# Swaps in a minibinder against a HicB-like antitoxin

The binder covers a mixed surface on its target, a bacterial HicB-like antitoxin domain protein: strands bearing aromatic side chains, their adjoining loops, and a helical face with both acidic and nonpolar residues. The binder is a 72-residue miniprotein that meets this surface with its second helix, its third helix and the loop that follows.

Target sequence: MPTRYRYTIEIIPEEDGIGYYAVVPSLPGCFSQGKTIEEAKKNIKEAIALHIKSLKKAGEPIPSESAEAYKTVIEVAA

Starting binder: SRIEKIKRIKSYLEKRPAMLPSVELVVEFEIKNGKEPKSEEEYLEVFLKVARKYPKKGSLPEEVERLVEEVN

Predicted complex (target, then binder):
């Protein structure tokens, strides 16, 4: 069964007003872009998977947002 | 040279391989939504454009930011 990882992402409109970018605060250097919020979410999932694969290949630890504390992601419509 | 400086940035990111995949994915996104590069030099310019966004996004080590700034 593959290991599942959970990360908080931040999706921010681009400064030029065209599209969005996403970053993962717990994974330095992991980011993506998209024309829409949904596309940025799809792309950041791919970026996270590749980031984790690269960490495993390099033998580096994979950051975790919580091993013992409850954390969740809350979506707020505005 | 400009191109060699860009290649050094790429080599630095290859030493930290977890960072290279995100840069490459965004480069592929830019190419798909723009003009396809016709040479390695044009490809590396797209790479530099993407790498310059890293410090503004708060994702990169200060060394990468410094290397990017050295490219004129």
């Amino acid at each position: 069964m593959p290991t599942r990882y959970r990360y908080t992402i931040e999706i921010i409109p681009e400064e030029d007003g065209i599209g969005y970018y996403a970053v993962v605060p717990s994974l330095p250097g992991c980011f993506s872009q998209g024309k829409t919020i949904e596309e940025a979410k799809k792309n950041i999932k791919e970026a996270i998977a590749l980031h984790i694969k690269s960490l495993k290949k390099a033998g580096e630890p994979i950051p975790s947002e919580s091993a013992e504390a409850y954390k969740t992601v809350i979506e707020v419509a505005a | 040279s400009r191109i060699e400086k860009i290649k050094r940035i790429k080599s630095y990111l290859e030493k930290r391989p977890a960072m290279l995949p995100s840069v490459e994915l965004v480069v592929e996104f830019e190419i798909k939504n723009g003009k396809e590069p016709k040479s390695e030099e044009e490809y590396l310019e797209v790479f530099l454009k993407v790498a310059r966004k890293y410090p503004k996004k708060g994702s990169l080590p200060e060394e990468v930011e410094r290397l990017v700034e050295e490219v004129n």

All structures here are modelled, and every effect on binding is predicted from them rather than measured. Each variant is made from the running best, and swaps always refer to binder residues.

## A18P+P21I+S59E

Binder Ala18 touches target His51 and Leu55, with a backbone hydrogen bond to His51. Binder Pro21 rests on target Leu50, and Ser59 pairs backbones with target Gly29. This variant is predicted to be a stronger binder than the start and becomes the running best.

Pro18 loses the hydrogen bond but adds target Ser54, Ile21 stays on target Leu50, and Glu59 meets target Pro28 and Gly29. Isoleucine may suit helix 2 better than proline, though its share cannot be separated.

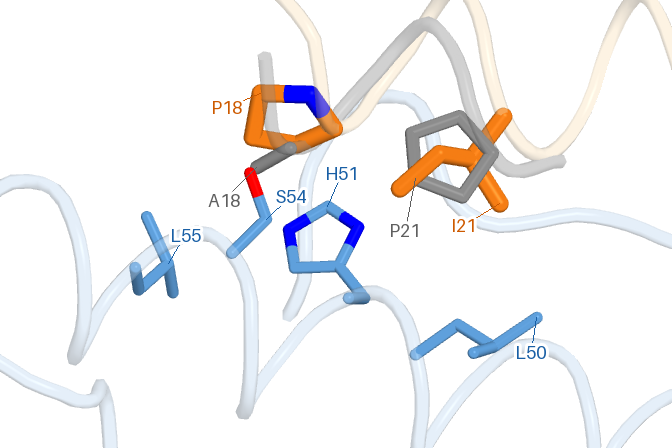
A18P and P21I, with old side chains gray and new ones orange, beside target Leu50, His51, Ser54 and Leu55 in blue. Only one of the repeated predictions is pictured each time, with dashes for its possible hydrogen bonds; the text goes by what most predictions agree on, which may be fewer bonds.

## S22L+E30N+N33D

Binder Ser22 hydrogen-bonds to the target backbone at Gly29 and Phe31. Binder Glu30 bonds to target Gln33, and Asn33 touches target Lys35. Predicted binding strength shrinks sharply, and the variant is dropped.

No reliable bound arrangement emerges. Leucine cannot replace the serine hydroxyl's bonds and may be too bulky so near the target backbone, although the other swaps could contribute.

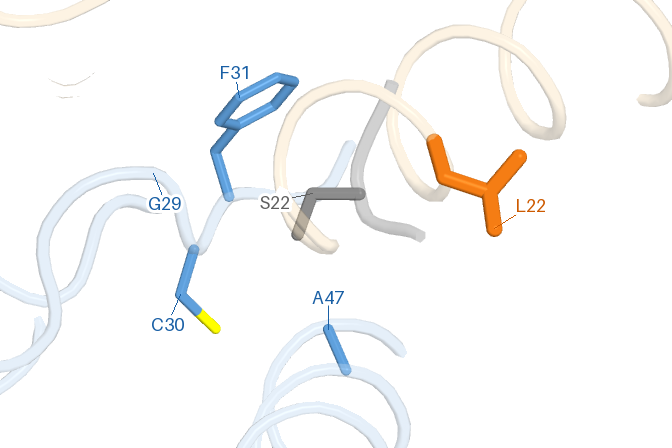
S22L, laid onto the earlier design's pose, with target Gly29, Cys30, Phe31 and Ala47.

## P18A+S39N+E59Y

Binder Pro18 lies against target His51, Ser54 and Leu55. In the binder's loops, Ser39 has no lasting target contact, while Glu59 meets target Pro28 and Gly29. With these swaps, the modelled association seems to improve, and all three are carried forward.

The Ala18 backbone hydrogen-bonds to target His51 and Ser54. Tyr59 reaches target Val23 and pairs backbones with Gly29, and binder Leu60 settles on target Phe31. These gains may outweigh the hydrogen bonds that binder Tyr54 loses.

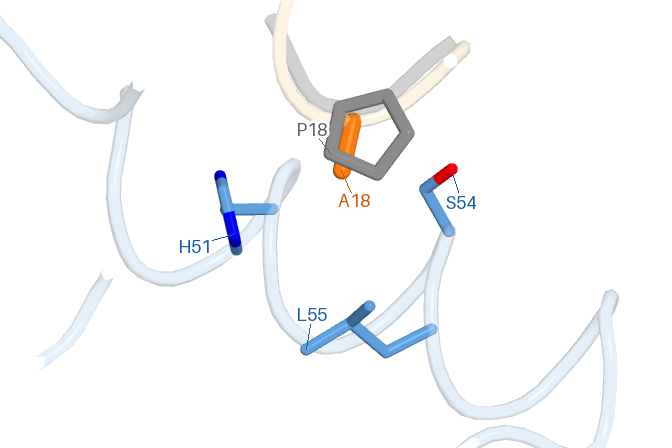
P18A beside target His51, Ser54 and Leu55.

## N33D+Y54H

Binder Asn33 hydrogen-bonds to target Lys35, and Tyr54, in helix 3, lies against target Tyr21 and Phe31. After these swaps, the complex is predicted to form less readily, so neither is kept.

Asp33 only grazes target Lys35 despite their opposite charges. His54 keeps target Phe31 but loses Tyr21, and binder Lys53 loses its salt bridge to target Glu14. The smaller, more polar ring probably covers the aromatic pair less well.

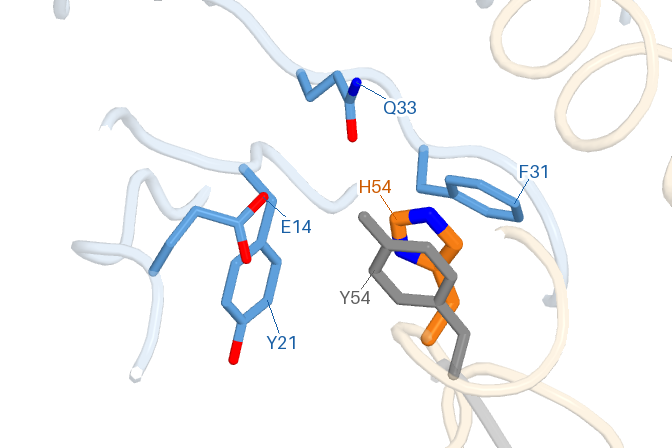
Y54H with target Glu14, Tyr21, Phe31 and Gln33.

## M19L+V50P

Binder Met19 sits on the target loop at Pro28 and Gly29, while Val50 just brushes target Phe31. Placed in the running best, the pair seems strongly unfavorable to computed binding and is discarded.

The binder cannot be placed with confidence. Since Val50 offers little contact to lose, a plausible cause is proline disrupting helix 3, though Leu19 may also matter.

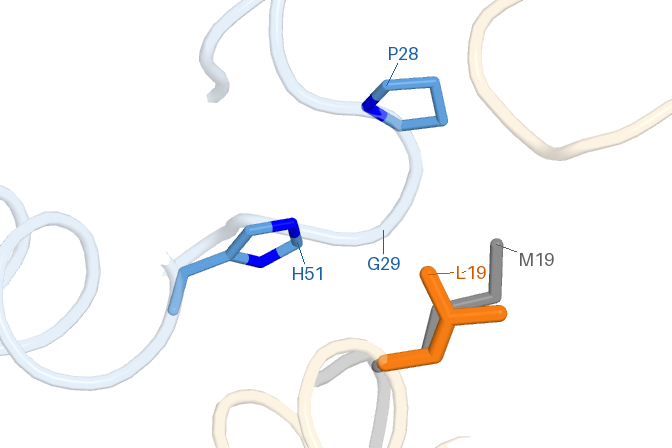
M19L near target Pro28, Gly29 and His51.

## I21Y+K53E+Y54L

Binder Ile21 touches target Leu50, Lys53 forms a salt bridge with target Glu14, and Tyr54 covers target Tyr21 and Phe31. The variant is predicted to be a weaker binder, and the running best stands.

Tyr21 on the binder gains a hydrogen bond to target Glu46, but nearby binder Ala18 loses its backbone bonds. Leu54 still reaches both aromatics, whereas Glu53 holds no steady contact. Reversing the charge that faces target Glu14 is a likely cost.

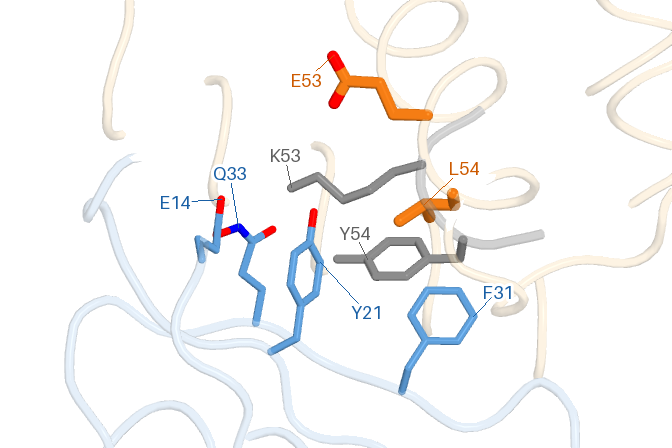
Y54L and K53E with target Glu14, Tyr21, Phe31 and Gln33.

## P55V+Y59E

Binder Pro55, in helix 3, has no persistent target contact. Binder Tyr59 touches target Val23 and pairs backbones with target Gly29. For this variant, predicted binding strength grows greatly, making it the running best.

Val55 also stays off the target, and Glu59 lies against target Val23 and Phe31. Binder Lys53 and Tyr54 gain hydrogen bonds to target Gln33, and Tyr54 also bonds to the backbone of target Ser32. Removing proline may let helix 3 seat better. The reverse swap at 59 belongs to an earlier gain, which points toward Val55 without isolating it.

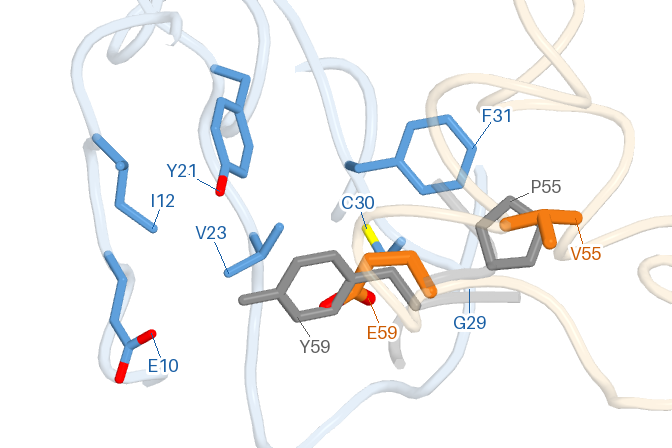
Y59E and P55V with target residues including Tyr21, Val23, Gly29 and Phe31.

## F29N+Y54F

Binder Phe29 lies across target Gln33, Gly34 and Lys35. Binder Tyr54 contacts the target's aromatic pair and hydrogen-bonds to its Ser32 and Gln33. The modelled association seems to improve, and both swaps are kept.

Asn29 hydrogen-bonds to target Gln33 and Glu39, and binder Lys32 gains a salt bridge to that glutamate. A small amide plausibly suits this polar patch better than a phenyl ring. Phe54 retains target Tyr21 and Phe31, suggesting that the tyrosine hydroxyl is dispensable.

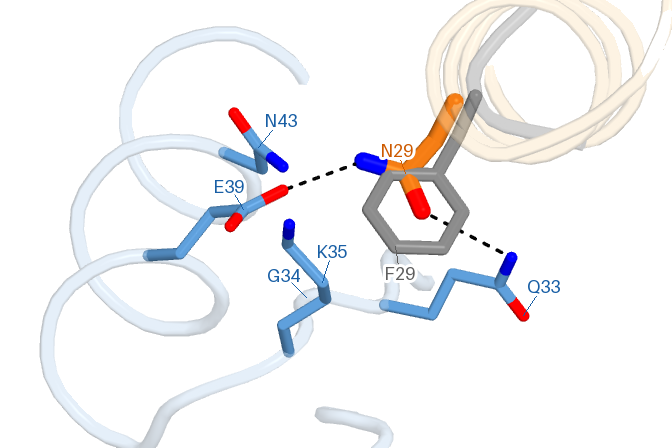
F29N with target Gln33, Gly34, Lys35, Glu39 and Asn43.

## F54S+K57I

Binder Phe54 spans target Tyr21 and Phe31, while Lys57 leans on the same tyrosine and pairs with target Glu14. With these swaps, the complex is expected to form far less readily, and the variant is set aside.

Ser54 touches only target Phe31. Ile57 keeps target Tyr21 but cannot form the salt bridge. Losing aromatic cover and a charge pair together probably loosens helix 3; binder Asn29 also lets go of target Gln33.

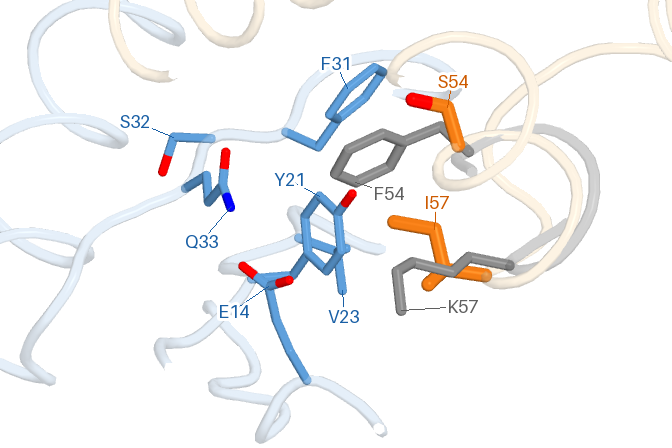
F54S and K57I with target Glu14, Tyr21, Val23 and Phe31.

## V26I+E59F

Binder Val26 sits on the target strand from Phe31 to Gln33, and Glu59 touches target Val23 and Phe31. The swaps appear unfavorable to predicted binding and are not retained.

Ile26 keeps the same partners and Phe59 adds target Tyr21, but binder Ser22 loses target Cys30 and binder Asn29 loses target Gln33. Extra bulk at either site may nudge helix 2 out of position.

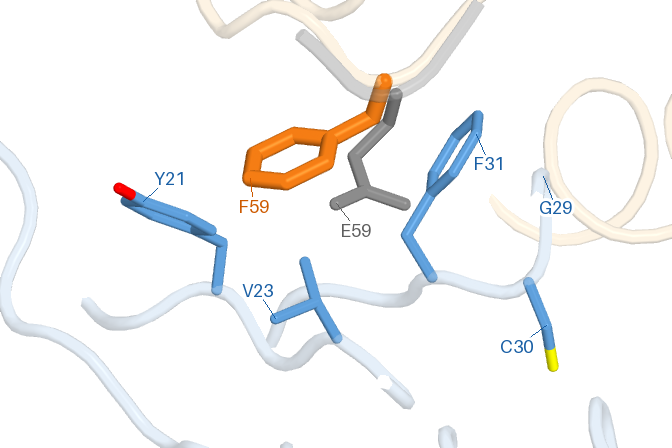
E59F with target Tyr21, Val23, Gly29, Cys30 and Phe31.

## M19S+E59L

Binder Met19 now rests on target Gly29 alone, and Glu59 remains against target Val23 and Phe31. This variant is computed to be a weaker binder, leaving the running best unchanged.

Ser19 hardly reaches target Gly29, and binder Ala18 loses its bond to target Ser54. Leu59 adds target Tyr21, yet helix 2 again sheds contacts with target Cys30 and Gln33. Added nonpolar contact in the loop apparently does not offset those losses.

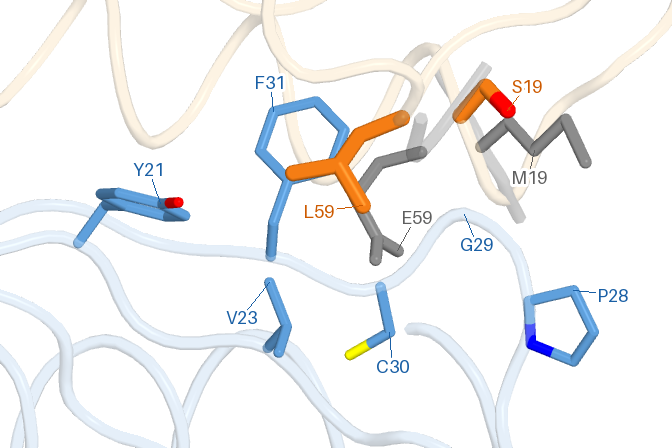
E59L and M19S with target Tyr21, Val23, Pro28, Gly29 and Phe31.

## N29E+F54M

Binder Asn29 hydrogen-bonds to target Gln33 and Glu39, and Phe54 bridges target Tyr21 and Phe31. Predicted binding strength shrinks markedly, and the variant is rejected.

Glu29 finds a hydrogen bond to target Asn43 but brings negative charge close to target Glu39, whose salt bridge with binder Lys32 disappears. Met54 loses target Tyr21. Repulsion and poorer aromatic packing probably both contribute.

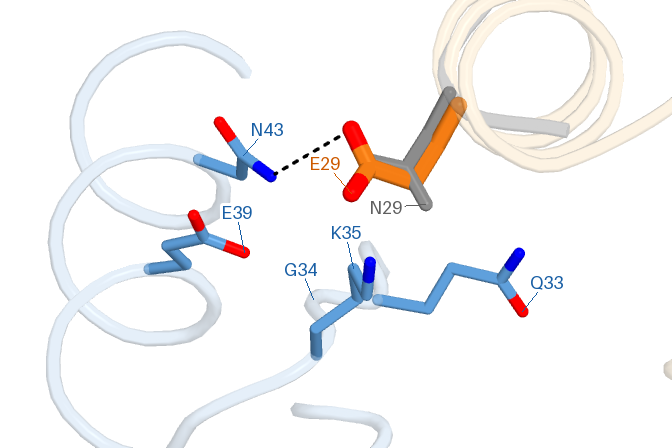
N29E with target Gln33, Gly34, Glu39 and Asn43.

## A18E+L25S+E30P

Along binder helix 2, Ala18 meets target His51 and Ser54, Leu25 covers target Glu46 and Ala47, and Glu30 bonds to target Gln33. The modelled association seems to deteriorate, so the running best stays.

Glu18 adds contact with target Leu55, but Ser25 leaves the target helix and Pro30 only skims the surface. Binder Asn29 loses its side-chain bonds while binder Ile31 comes onto the target, suggesting that proline distorts this stretch.

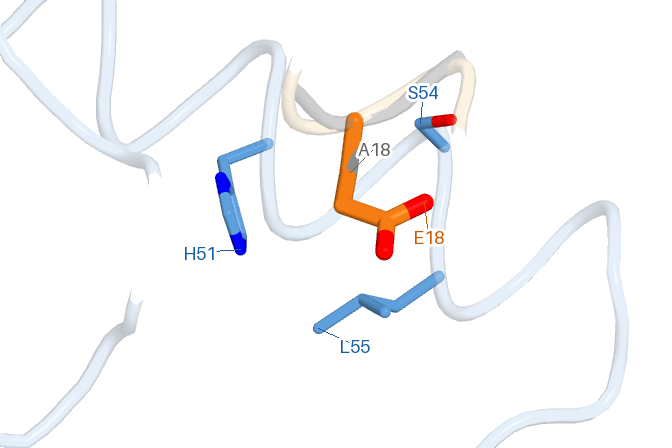
A18E beside target His51, Ser54 and Leu55.

## I21W+E30N+K57Y

Binder Ile21 contacts target Leu50, Glu30 bonds to target Gln33, and Lys57 engages target Glu14 and Tyr21. After these swaps, the complex is predicted to form much less readily, and none is carried forward.

There is no dependable placement, so contacts cannot explain the result. Tryptophan's bulk, a shorter side chain at 30 and the lost positive charge are all candidates.

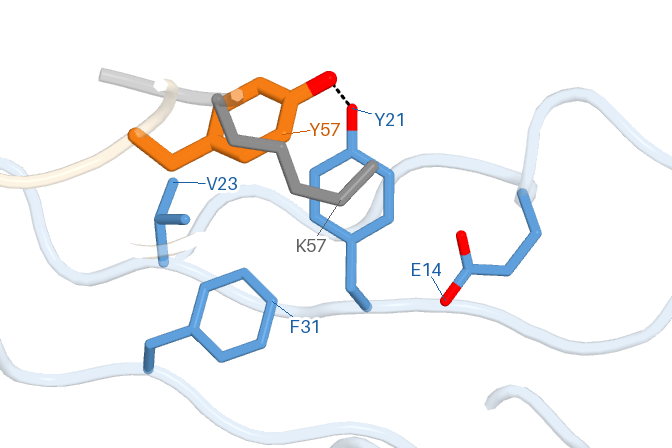
K57Y with target Glu14, Tyr21, Val23 and Phe31.

## S22K+E30A+K53Q

Binder Ser22 nestles against target Cys30 and Phe31, bonding to the backbone there. Binder Glu30 and Lys53 both bond to target Gln33, and Lys53 also pairs with target Glu14. The combination seems highly unfavorable to predicted binding and is dropped.

The bound geometry is uncertain. Lysine probably cannot fit the serine's space, while the other swaps remove a hydrogen-bonding group and a charge partner.

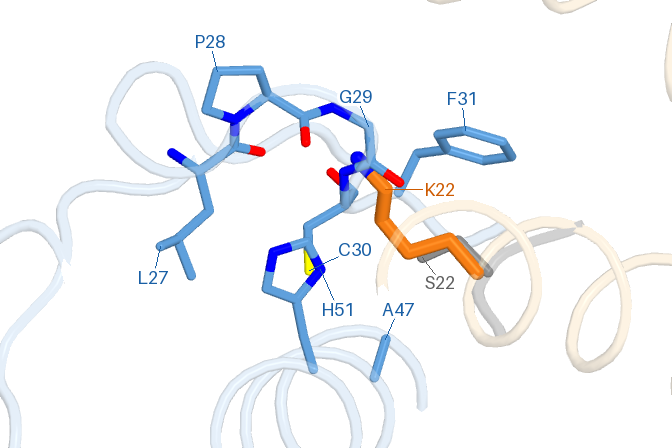
S22K, laid onto the earlier design's pose, with target Gly29, Cys30, Phe31, Ala47 and His51.

## S22T+F54M

Binder Ser22 bonds to the backbone of target Gly29 and Phe31, and Phe54 covers the target's aromatic pair. The variant is predicted to be a far weaker binder and is not kept.

No trustworthy complex results. The earlier Met54 variant still has a defined interface, so suspicion falls on Thr22: it keeps a hydroxyl, but even one added methyl group may crowd the site.

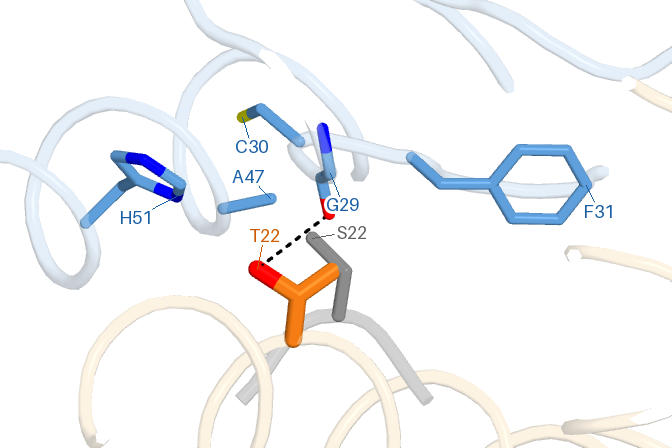
S22T with target Gly29, Cys30, Phe31, Ala47 and His51.

## The overall best design

The best design is the F29N+Y54F variant, which differs from the start by P21I+F29N+S39N+Y54F+P55V+S59E. It is predicted to bind far better than the start, with a confidently modelled interface.

Final binder: SRIEKIKRIKSYLEKRPAMLISVELVVENEIKNGKEPKNEEEYLEVFLKVARKFVKKGELPEEVERLVEEVN

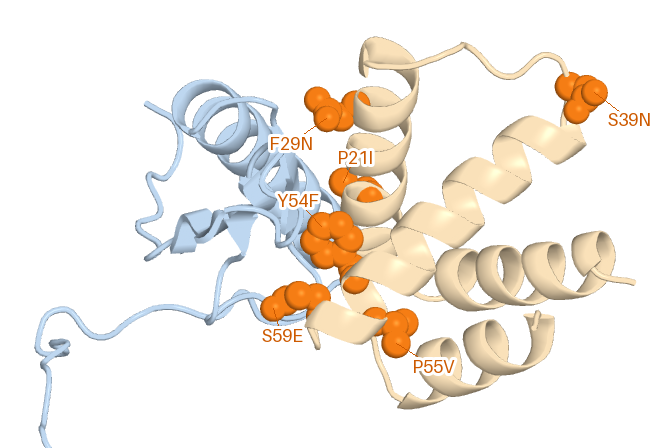
The final complex, with the target pale blue, the binder pale orange and side chains that differ from the start as orange spheres.

## What this target wants from a binder

Every variant combines swaps, so preferences at single positions are inferences. On binder helix 2, the predictions favor serine at 22, bonded to the backbone of target Gly29 and Phe31. Nonpolar binder residues surround it: Ala18, Ile21 and Leu25 on the target helix, Met19 on its loop, and Val23 and Val26 on its Phe31. Farther along, they favor polar partners for target Gln33 and Glu39, supplied by binder Asn29, Glu30 and Lys32.

On helix 3, they favor a phenyl ring at 54 across target Tyr21 and Phe31, lysines at 53 and 57 facing target Glu14, and valine over proline at 55. Glutamate serves at loop position 59, though the evidence there is mixed.

The predictions argue against enlarging residue 22, placing acids at 29 or 53, giving up the six-membered ring at 54, and introducing proline at helical positions 30 or 50.